Student: One arginine stands out at this site on bacterial hyaluronan synthase, with acidic, aromatic and aliphatic side chains of a minibinder gathered around it. Here are the sequences.

Target: MHQNTSESAMVSVIIPVYNVQMYLAECVDSVINQTYKNLEIILVDDGSIDESGKICDQYSEIDSRIHVIHKKNGGLSDARNVGLDYAVGEYIFFRRQ

Starting binder: QRIREFRATGDAGAELRQLIREALQEAEERPDLRDIIIIILVIGDYTEEELEEEEEDYRRYERLSKERGILIVTITEDPNRRFRVKTFDPDQ

Co-folded model of the target and the binder:
Amino acid sequence: MHQNTSESAMVSVIIPVYNVQMYLAECVDSVINQTYKNLEIILVDDGSIDESGKICDQYSEIDSRIHVIHKKNGGLSDARNVGLDYAVGEYIFFRRQ
Amino acid sequence: QRIREFRATGDAGAELRQLIREALQEAEERPDLRDIIIIILVIGDYTEEELEEEEEDYRRYERLSKERGILIVTITEDPNRRFRVKTFDPDQ
């Protein structure tokens, strides 16, 4: 039997990350500090060579809603699609319950 | 509203937080969409060329939205410090 709060849908937030160490913390903080709590946050590190990847990992250690995917650099479109595939795959899994 | 552009003047972080909050409020006001709502945030020092979404990406987002009943919102900061908001709504 599921518990349903009709006003609290799951929201997946996909953030492509490539060499954005100067912006990343402000961006992620803007999401995790929202009053809407039912979030899944997917950081897709597209092969960053700066500190971005480490920053992603640090966030995943302090907020359990944050998931990090590290991948070989493939471009912004590819990174968005990887995050989208993750979000949609999880959705199908949970709905089978 | 499928596409909206905003100028990010002054505190871009505050504007981003507001845009995210507005997308989340739309999700709360759509109990008929009880499923996944997806926000894609593209923030950084990208060029217009790097930010250009190919038609195949748009077709995929539109298809996912219609076929799965998923609301997809993209929030993208361009090199002129403006935010672009695109919405793919299964009911539109």

Tutor: That is target Arg80. Beside it, a binder strand pairs with the target's Met10 to Ile14, flanked by binder helices. All structures and outcomes here are computed predictions about the interface, not measurements. Each mutant is built on the best design so far and compared with it.

Student: Binder Ala12 has no steady contact, while Ile37 pairs with target Met10 and Ser12 and rests on Val11. Would dropping A12M/I37V mean missing a better binder?

Tutor: No, predicted binding is about the same. Met12 finds no partner, and Val37, also a branched residue suited to strands, keeps those contacts.

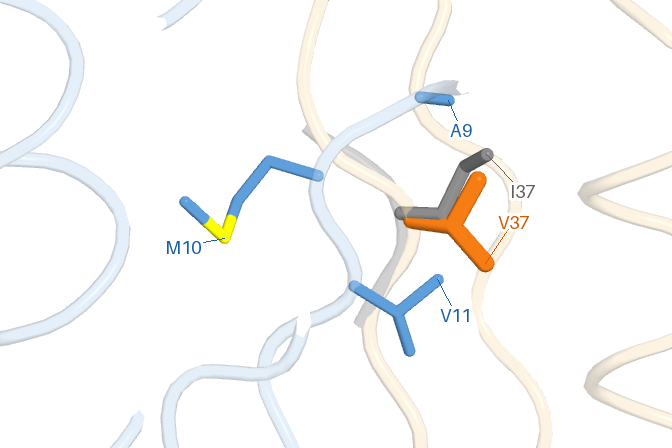
I37V near target Met10 and Val11, with the old side chain gray, the new one orange and target residues blue. Only one of the repeated predictions is pictured each time, with dashes for its possible hydrogen bonds; the text counts only contacts that most of the models share.

Student: Binder Glu28 leans on target Tyr36, and binder Ile36 on Tyr91. How does E28W/I36V affect the favourability of binding?

Tutor: Predicted favourability falls sharply. Trp28 loses the tyrosine, while Val36 still reaches Tyr91. Either substitution could be responsible.

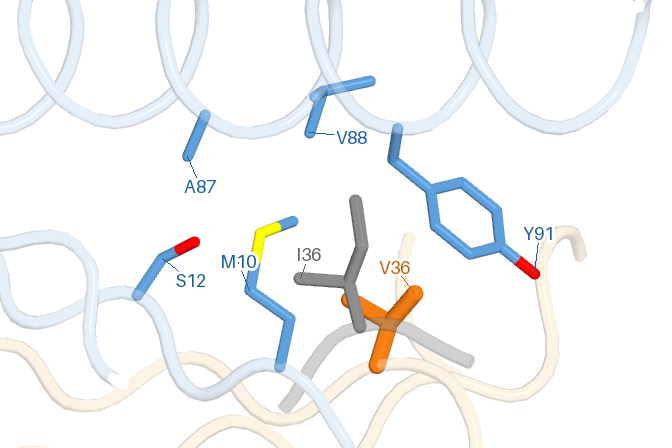
I36V with target Val88 and Tyr91.

Student: Binder Asp45 hydrogen-bonds to target Tyr23, which binder Arg81 grazes. Which way would D45Q/R81K move binding?

Tutor: It stays roughly put in the model. Neither new residue holds a contact, so that hydrogen bond seems dispensable.

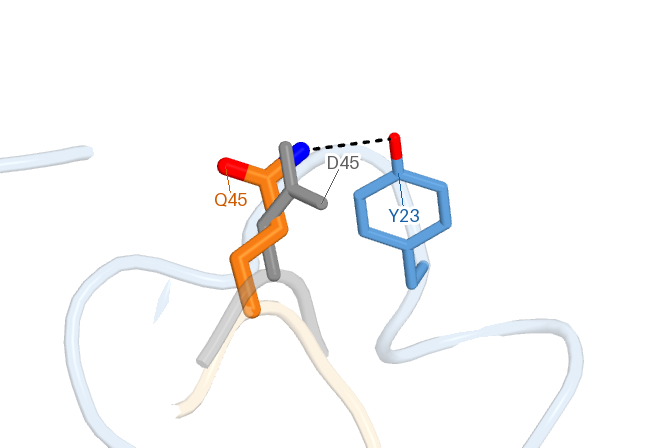
D45Q beside target Tyr23.

Student: Does I36V/E53N do anything? Binder Ile36 lies against target Tyr91, and Glu53 brushes Arg80.

Tutor: Yes, it greatly weakens predicted binding. The binder shifts, Val36 only skims the target, and Asn53 has no steady contact. Both mutants containing I36V fare badly, which casts suspicion on valine here without isolating it.

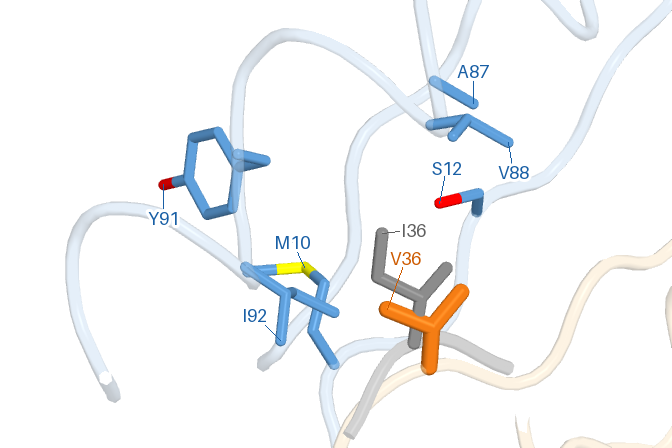
I36V with target Met10, Ser12, Tyr91 and Ile92.

Student: Binder Pro31 has no steady partner, and Ile37 sits on target Val11 in the strand pairing. Does P31T/I37L bind better?

Tutor: No, computed binding stays about level. Thr31 makes no contact. Leu37 keeps Val11 and the Ser12 backbone bond but loses the Met10 one, suggesting some tolerance among aliphatic residues.

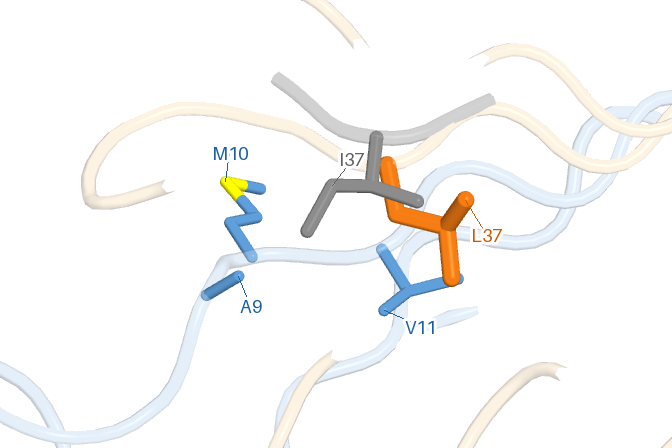
I37L near target Met10 and Val11.

Student: What is the impact of P31Y/G44Y? Binder Pro31 is free, and Gly44 lightly touches target Val20 and Tyr23.

Tutor: Strongly negative, by prediction. The pose changes: Tyr44 lands on target Arg95, binder Asp35 loses its salt bridge there, and Tyr31 stays free. Perhaps the loop needs glycine's small size or flexibility.

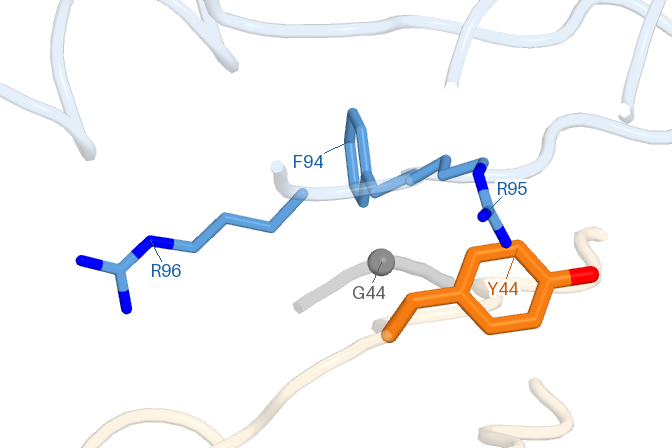
G44Y near target Phe94, Arg95 and Arg96, with the old binder laid onto the new pose.

Student: Binder Arg17 rests on target Ser30 and has a backbone hydrogen bond with Gln34; Leu64 covers Leu84. Would skipping R17T/L64W cost me a better binder?

Tutor: No, predicted binding declines. Thr17 hydrogen-bonds to Ser30 and keeps Gln34, and Trp64 still meets Leu84. Binder Leu41 loses target Val13, so the strand may sit less snugly.

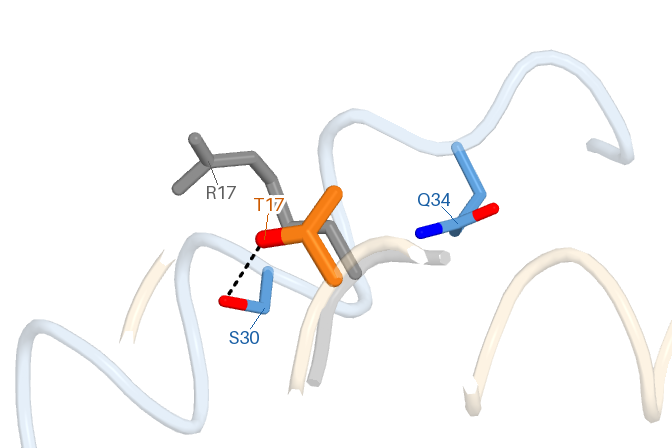
R17T with target Ser30 and Gln34.

Student: Binder Gln18 has no steady contact, and Ile36 touches target Tyr91. How does Q18R/I36P affect favourability?

Tutor: It goes up in the prediction, making this the best design so far, and both substitutions carry forward. Arg18 has no partner and Pro36 only grazes target Met10, Ser12 and Ala87, so contacts don't explain it. Proline might stiffen the loop leading into the strand.

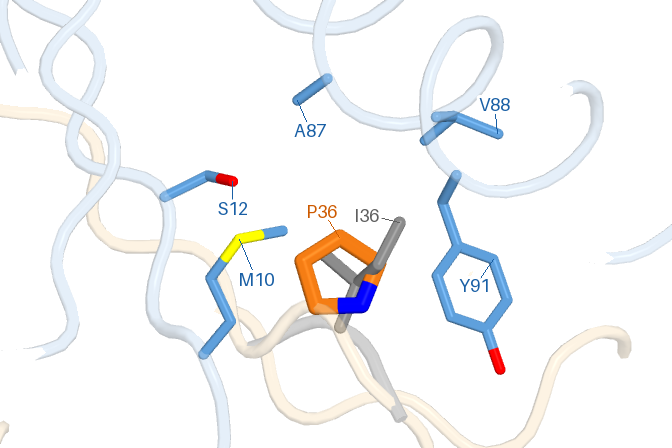
I36P with target Met10, Ser12, Ala87 and Tyr91.

Student: Binder Leu24 nestles against target Val11, Gln34 and Tyr36. Asp35 now touches Ala9, bonds to Met10's backbone and forms a salt bridge with Arg95. Where does L24Q/D35M move binding?

Tutor: Far downward, the model predicts. Gln24 keeps only Tyr36, Met35 has no steady contact, and the first helix loses target Ser30. Polar glutamine probably suits that greasy patch poorly, though both substitutions remove contacts.

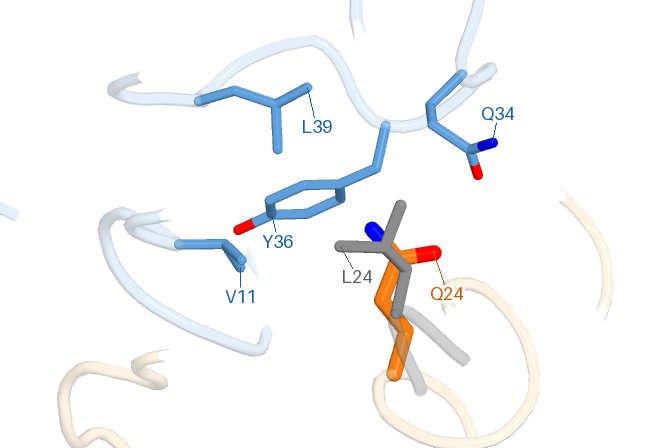
L24Q with target Val11, Gln34 and Tyr36.

Student: Binder Leu41 pairs with target Ile14 and touches Val13 and Ile15; Glu53 skims Ser77 and Arg80. Does L41M/E53D change anything?

Tutor: Yes, it weakens predicted binding severely, leaving no reliable placement. Flexible methionine may fit the hydrophobic strand poorly, or shortening Glu53 may matter.

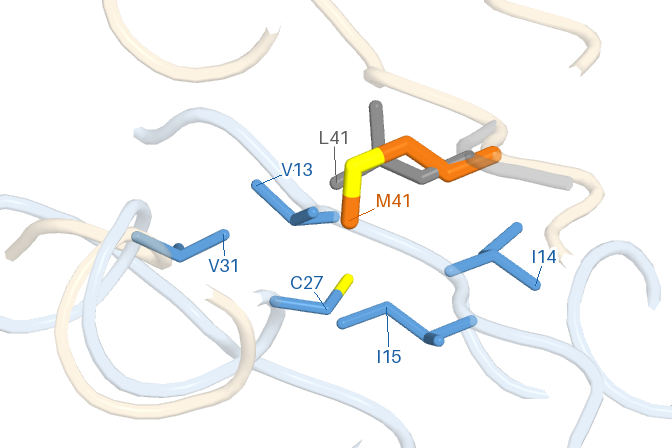
L41M overlaid on the earlier pose, with target Val13, Ile14 and Ile15.

Student: Binder Glu54 forms a salt bridge with target Arg80. Arg60 forms one with Asp85 and hydrogen-bonds to Asn81. Does E54L/R60N improve binding?

Tutor: No, it is predicted to bind much worse, and the complex becomes uncertain. Both substitutions remove a charge facing its opposite, a plausible cause.

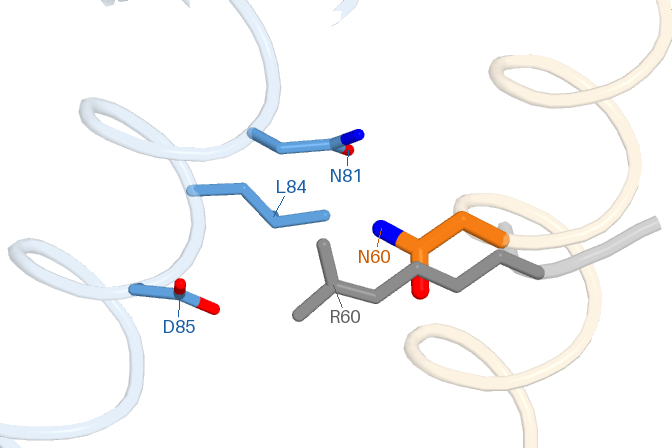
R60N overlaid on the earlier pose, with target Asn81, Leu84 and Asp85.

Student: How would you describe L41V/E53F? Binder Leu41 lies on target Val13 and Ile15, with Glu53 just reaching Ser77 and Arg80.

Tutor: Very negative, most likely, as no dependable pose is predicted. Valine may be too short, but Glu53 is again replaced, so the blame is unclear.

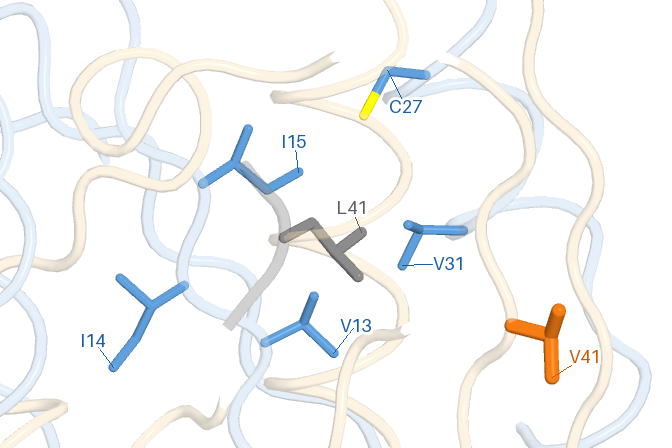
L41V overlaid on the earlier pose, with target Val13, Ile14 and Ile15.

Student: Binder Arg21 grazes target Gln34, and Glu54 pairs with Arg80. Would leaving out R21P/E54D lose me a better binder?

Tutor: No, predicted binding plunges, with no trustworthy complex. Proline lacks the backbone hydrogen a helix needs and may distort the first helix. Aspartate keeps the charge but shortens the reach.

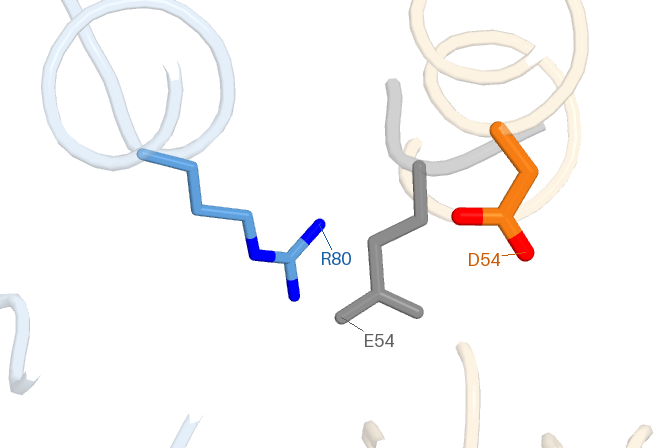
E54D beside target Arg80.

Student: Binder Asp35 engages target Ala9, Met10 and Arg95, and Leu41 covers Val13 and Ile15. How does D35L/L41I affect favourability?

Tutor: It is essentially unaffected in the model. Leu35 settles on target Tyr91, while Ile41 keeps Val13 and the Ile14 pairing. The salt bridges of binder Asp35 and Glu54 both vanish, so neither seems essential. That points toward L24Q in the earlier L24Q/D35M mutant.

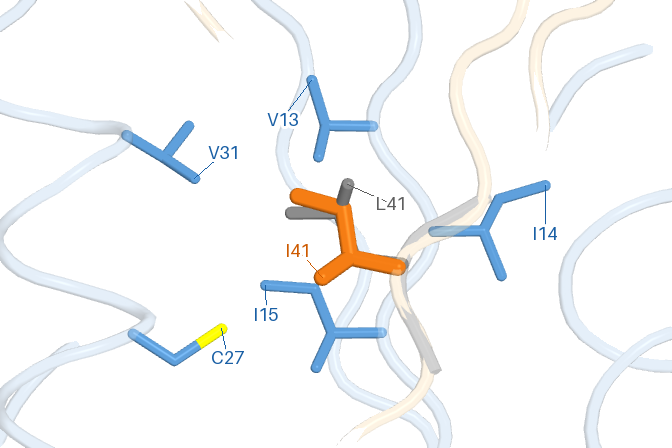
L41I with target Val13, Ile14 and Ile15.

Student: Binder Ile37 pairs with the target strand and touches Val11; Arg68 brushes Val88 and Ile92. Which way does I37V/R68E move binding?

Tutor: Upward, by prediction, and both carry forward in the new best design so far. Val37 keeps its contacts, Glu68 rests against target Ile92, and binder Arg34 and Asp35 form new contacts with Arg95. I37V was neutral alongside A12M, so R68E is the likelier contributor, perhaps because an acid suits the region of target Arg95 and Arg96.

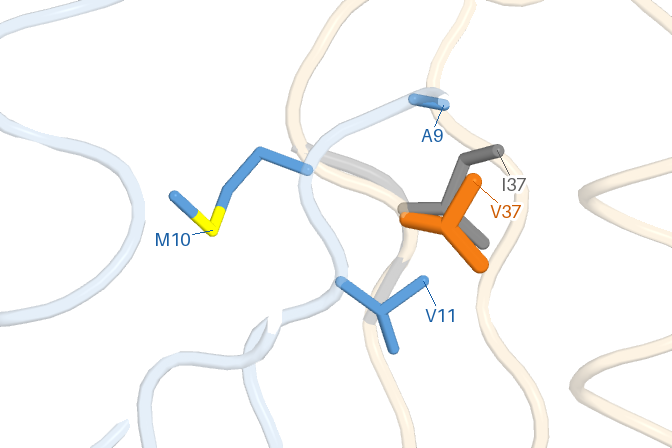
I37V with target Ala9, Met10 and Val11.

Student: Binder Arg34 lies against target Arg95 despite their like charges, and Gly44 skims Val20 and Tyr23. Does R34P/G44F have any effect?

Tutor: Yes, it weakens computed binding drastically, and the placement is unreliable. As with G44Y, a ring may crowd the loop, though Pro34 could also distort the backbone.

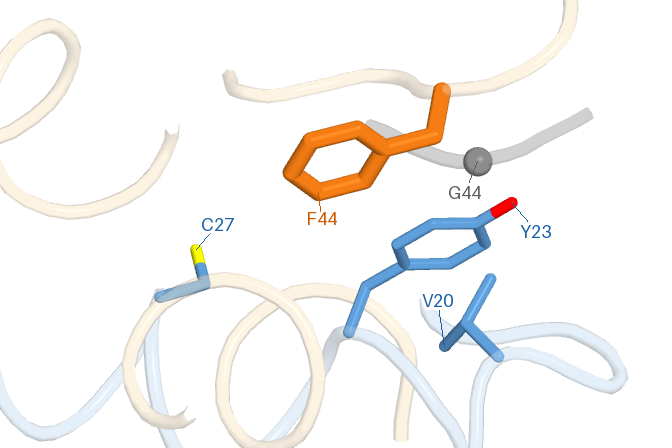
G44F overlaid on the earlier pose, with target Val20, Tyr23 and Cys27.

Student: Binder Val42 sits on target Pro16 and Leu76, with Gly44 near Val20 and Tyr23. Does V42N/G44F bind better?

Tutor: No, predicted binding is far worse, with no convincing pose. Asparagine puts a polar group at a hydrophobic contact, and an aromatic at 44 is again under suspicion.

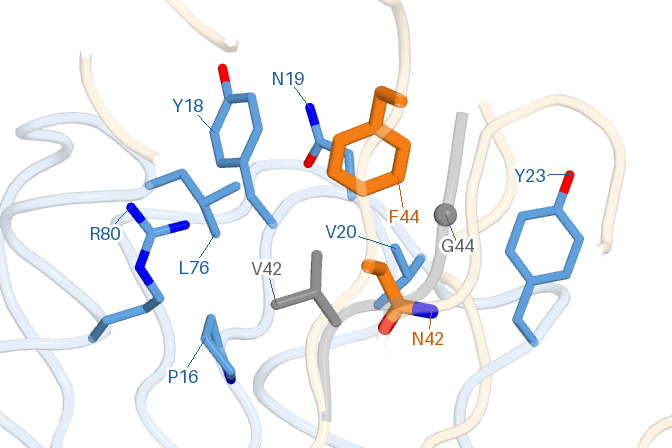
V42N/G44F overlaid on the earlier pose, with target Pro16, Val20, Tyr23 and Leu76.

Student: Binder Ala12 is free, and Glu54 now only grazes target Ser77. What is the impact of A12M/E54L?

Tutor: Heavily negative, most likely; no credible complex is predicted. A12M was tolerated earlier, which points toward E54L. That light contact doesn't explain it, but Glu54 may support the binder's loop or the local charge balance.

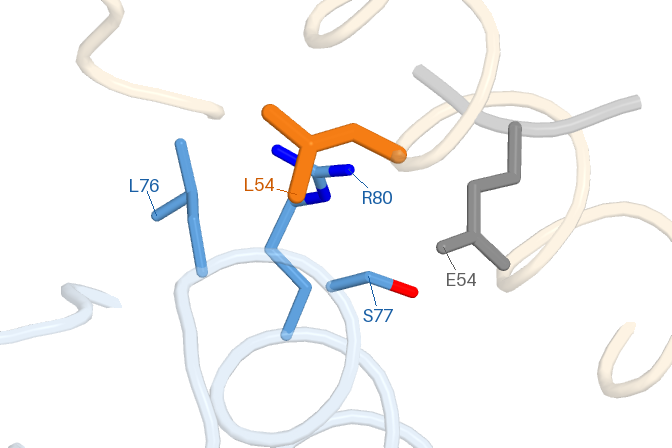
E54L overlaid on the earlier pose, with target Leu76, Ser77 and Arg80.

Student: Which design is best overall, and what does this target want?

Tutor: Q18R/I36P/I37V/R68E, which is predicted to bind better than the start, with a confidently modelled interface.

Final binder: QRIREFRATGDAGAELRRLIREALQEAEERPDLRDPVIIILVIGDYTEEELEEEEEDYRRYERLSKEEGILIVTITEDPNRRFRVKTFDPDQ

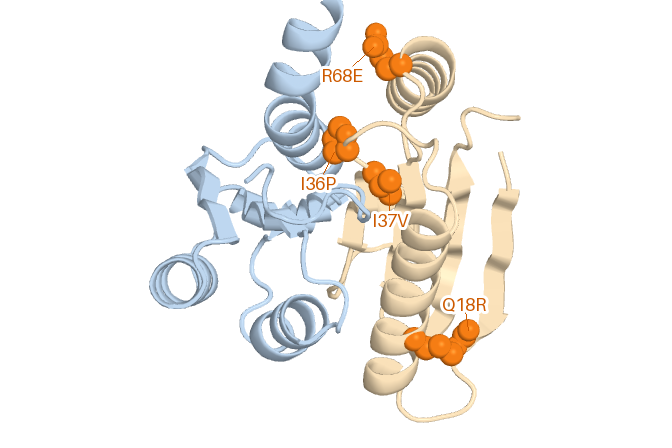
The final complex, with the target pale blue, the binder pale orange and side chains that differ from the start as orange spheres.

Tutor: The predictions favor a hydrophobic binder strand from 37 to 42, paired with target Met10 to Ile14, with valine or a similar aliphatic at 37 and leucine or isoleucine at 41. Binder Leu24 covers target Val11 and Tyr36, and Leu64 covers Leu84. Opposite charges complete the site: binder Asp57 faces target Arg80, and binder Arg60 faces Asp85.

They also favor proline at binder position 36, glutamate at 68, and keeping Gly44, Glu53 and Glu54, while 35 and 45 look more forgiving. They argue against aromatics at 44, valine at 36, polar residues at 24 or 42, and proline within the first helix. Because substitutions come in pairs, each single-position preference remains an inference.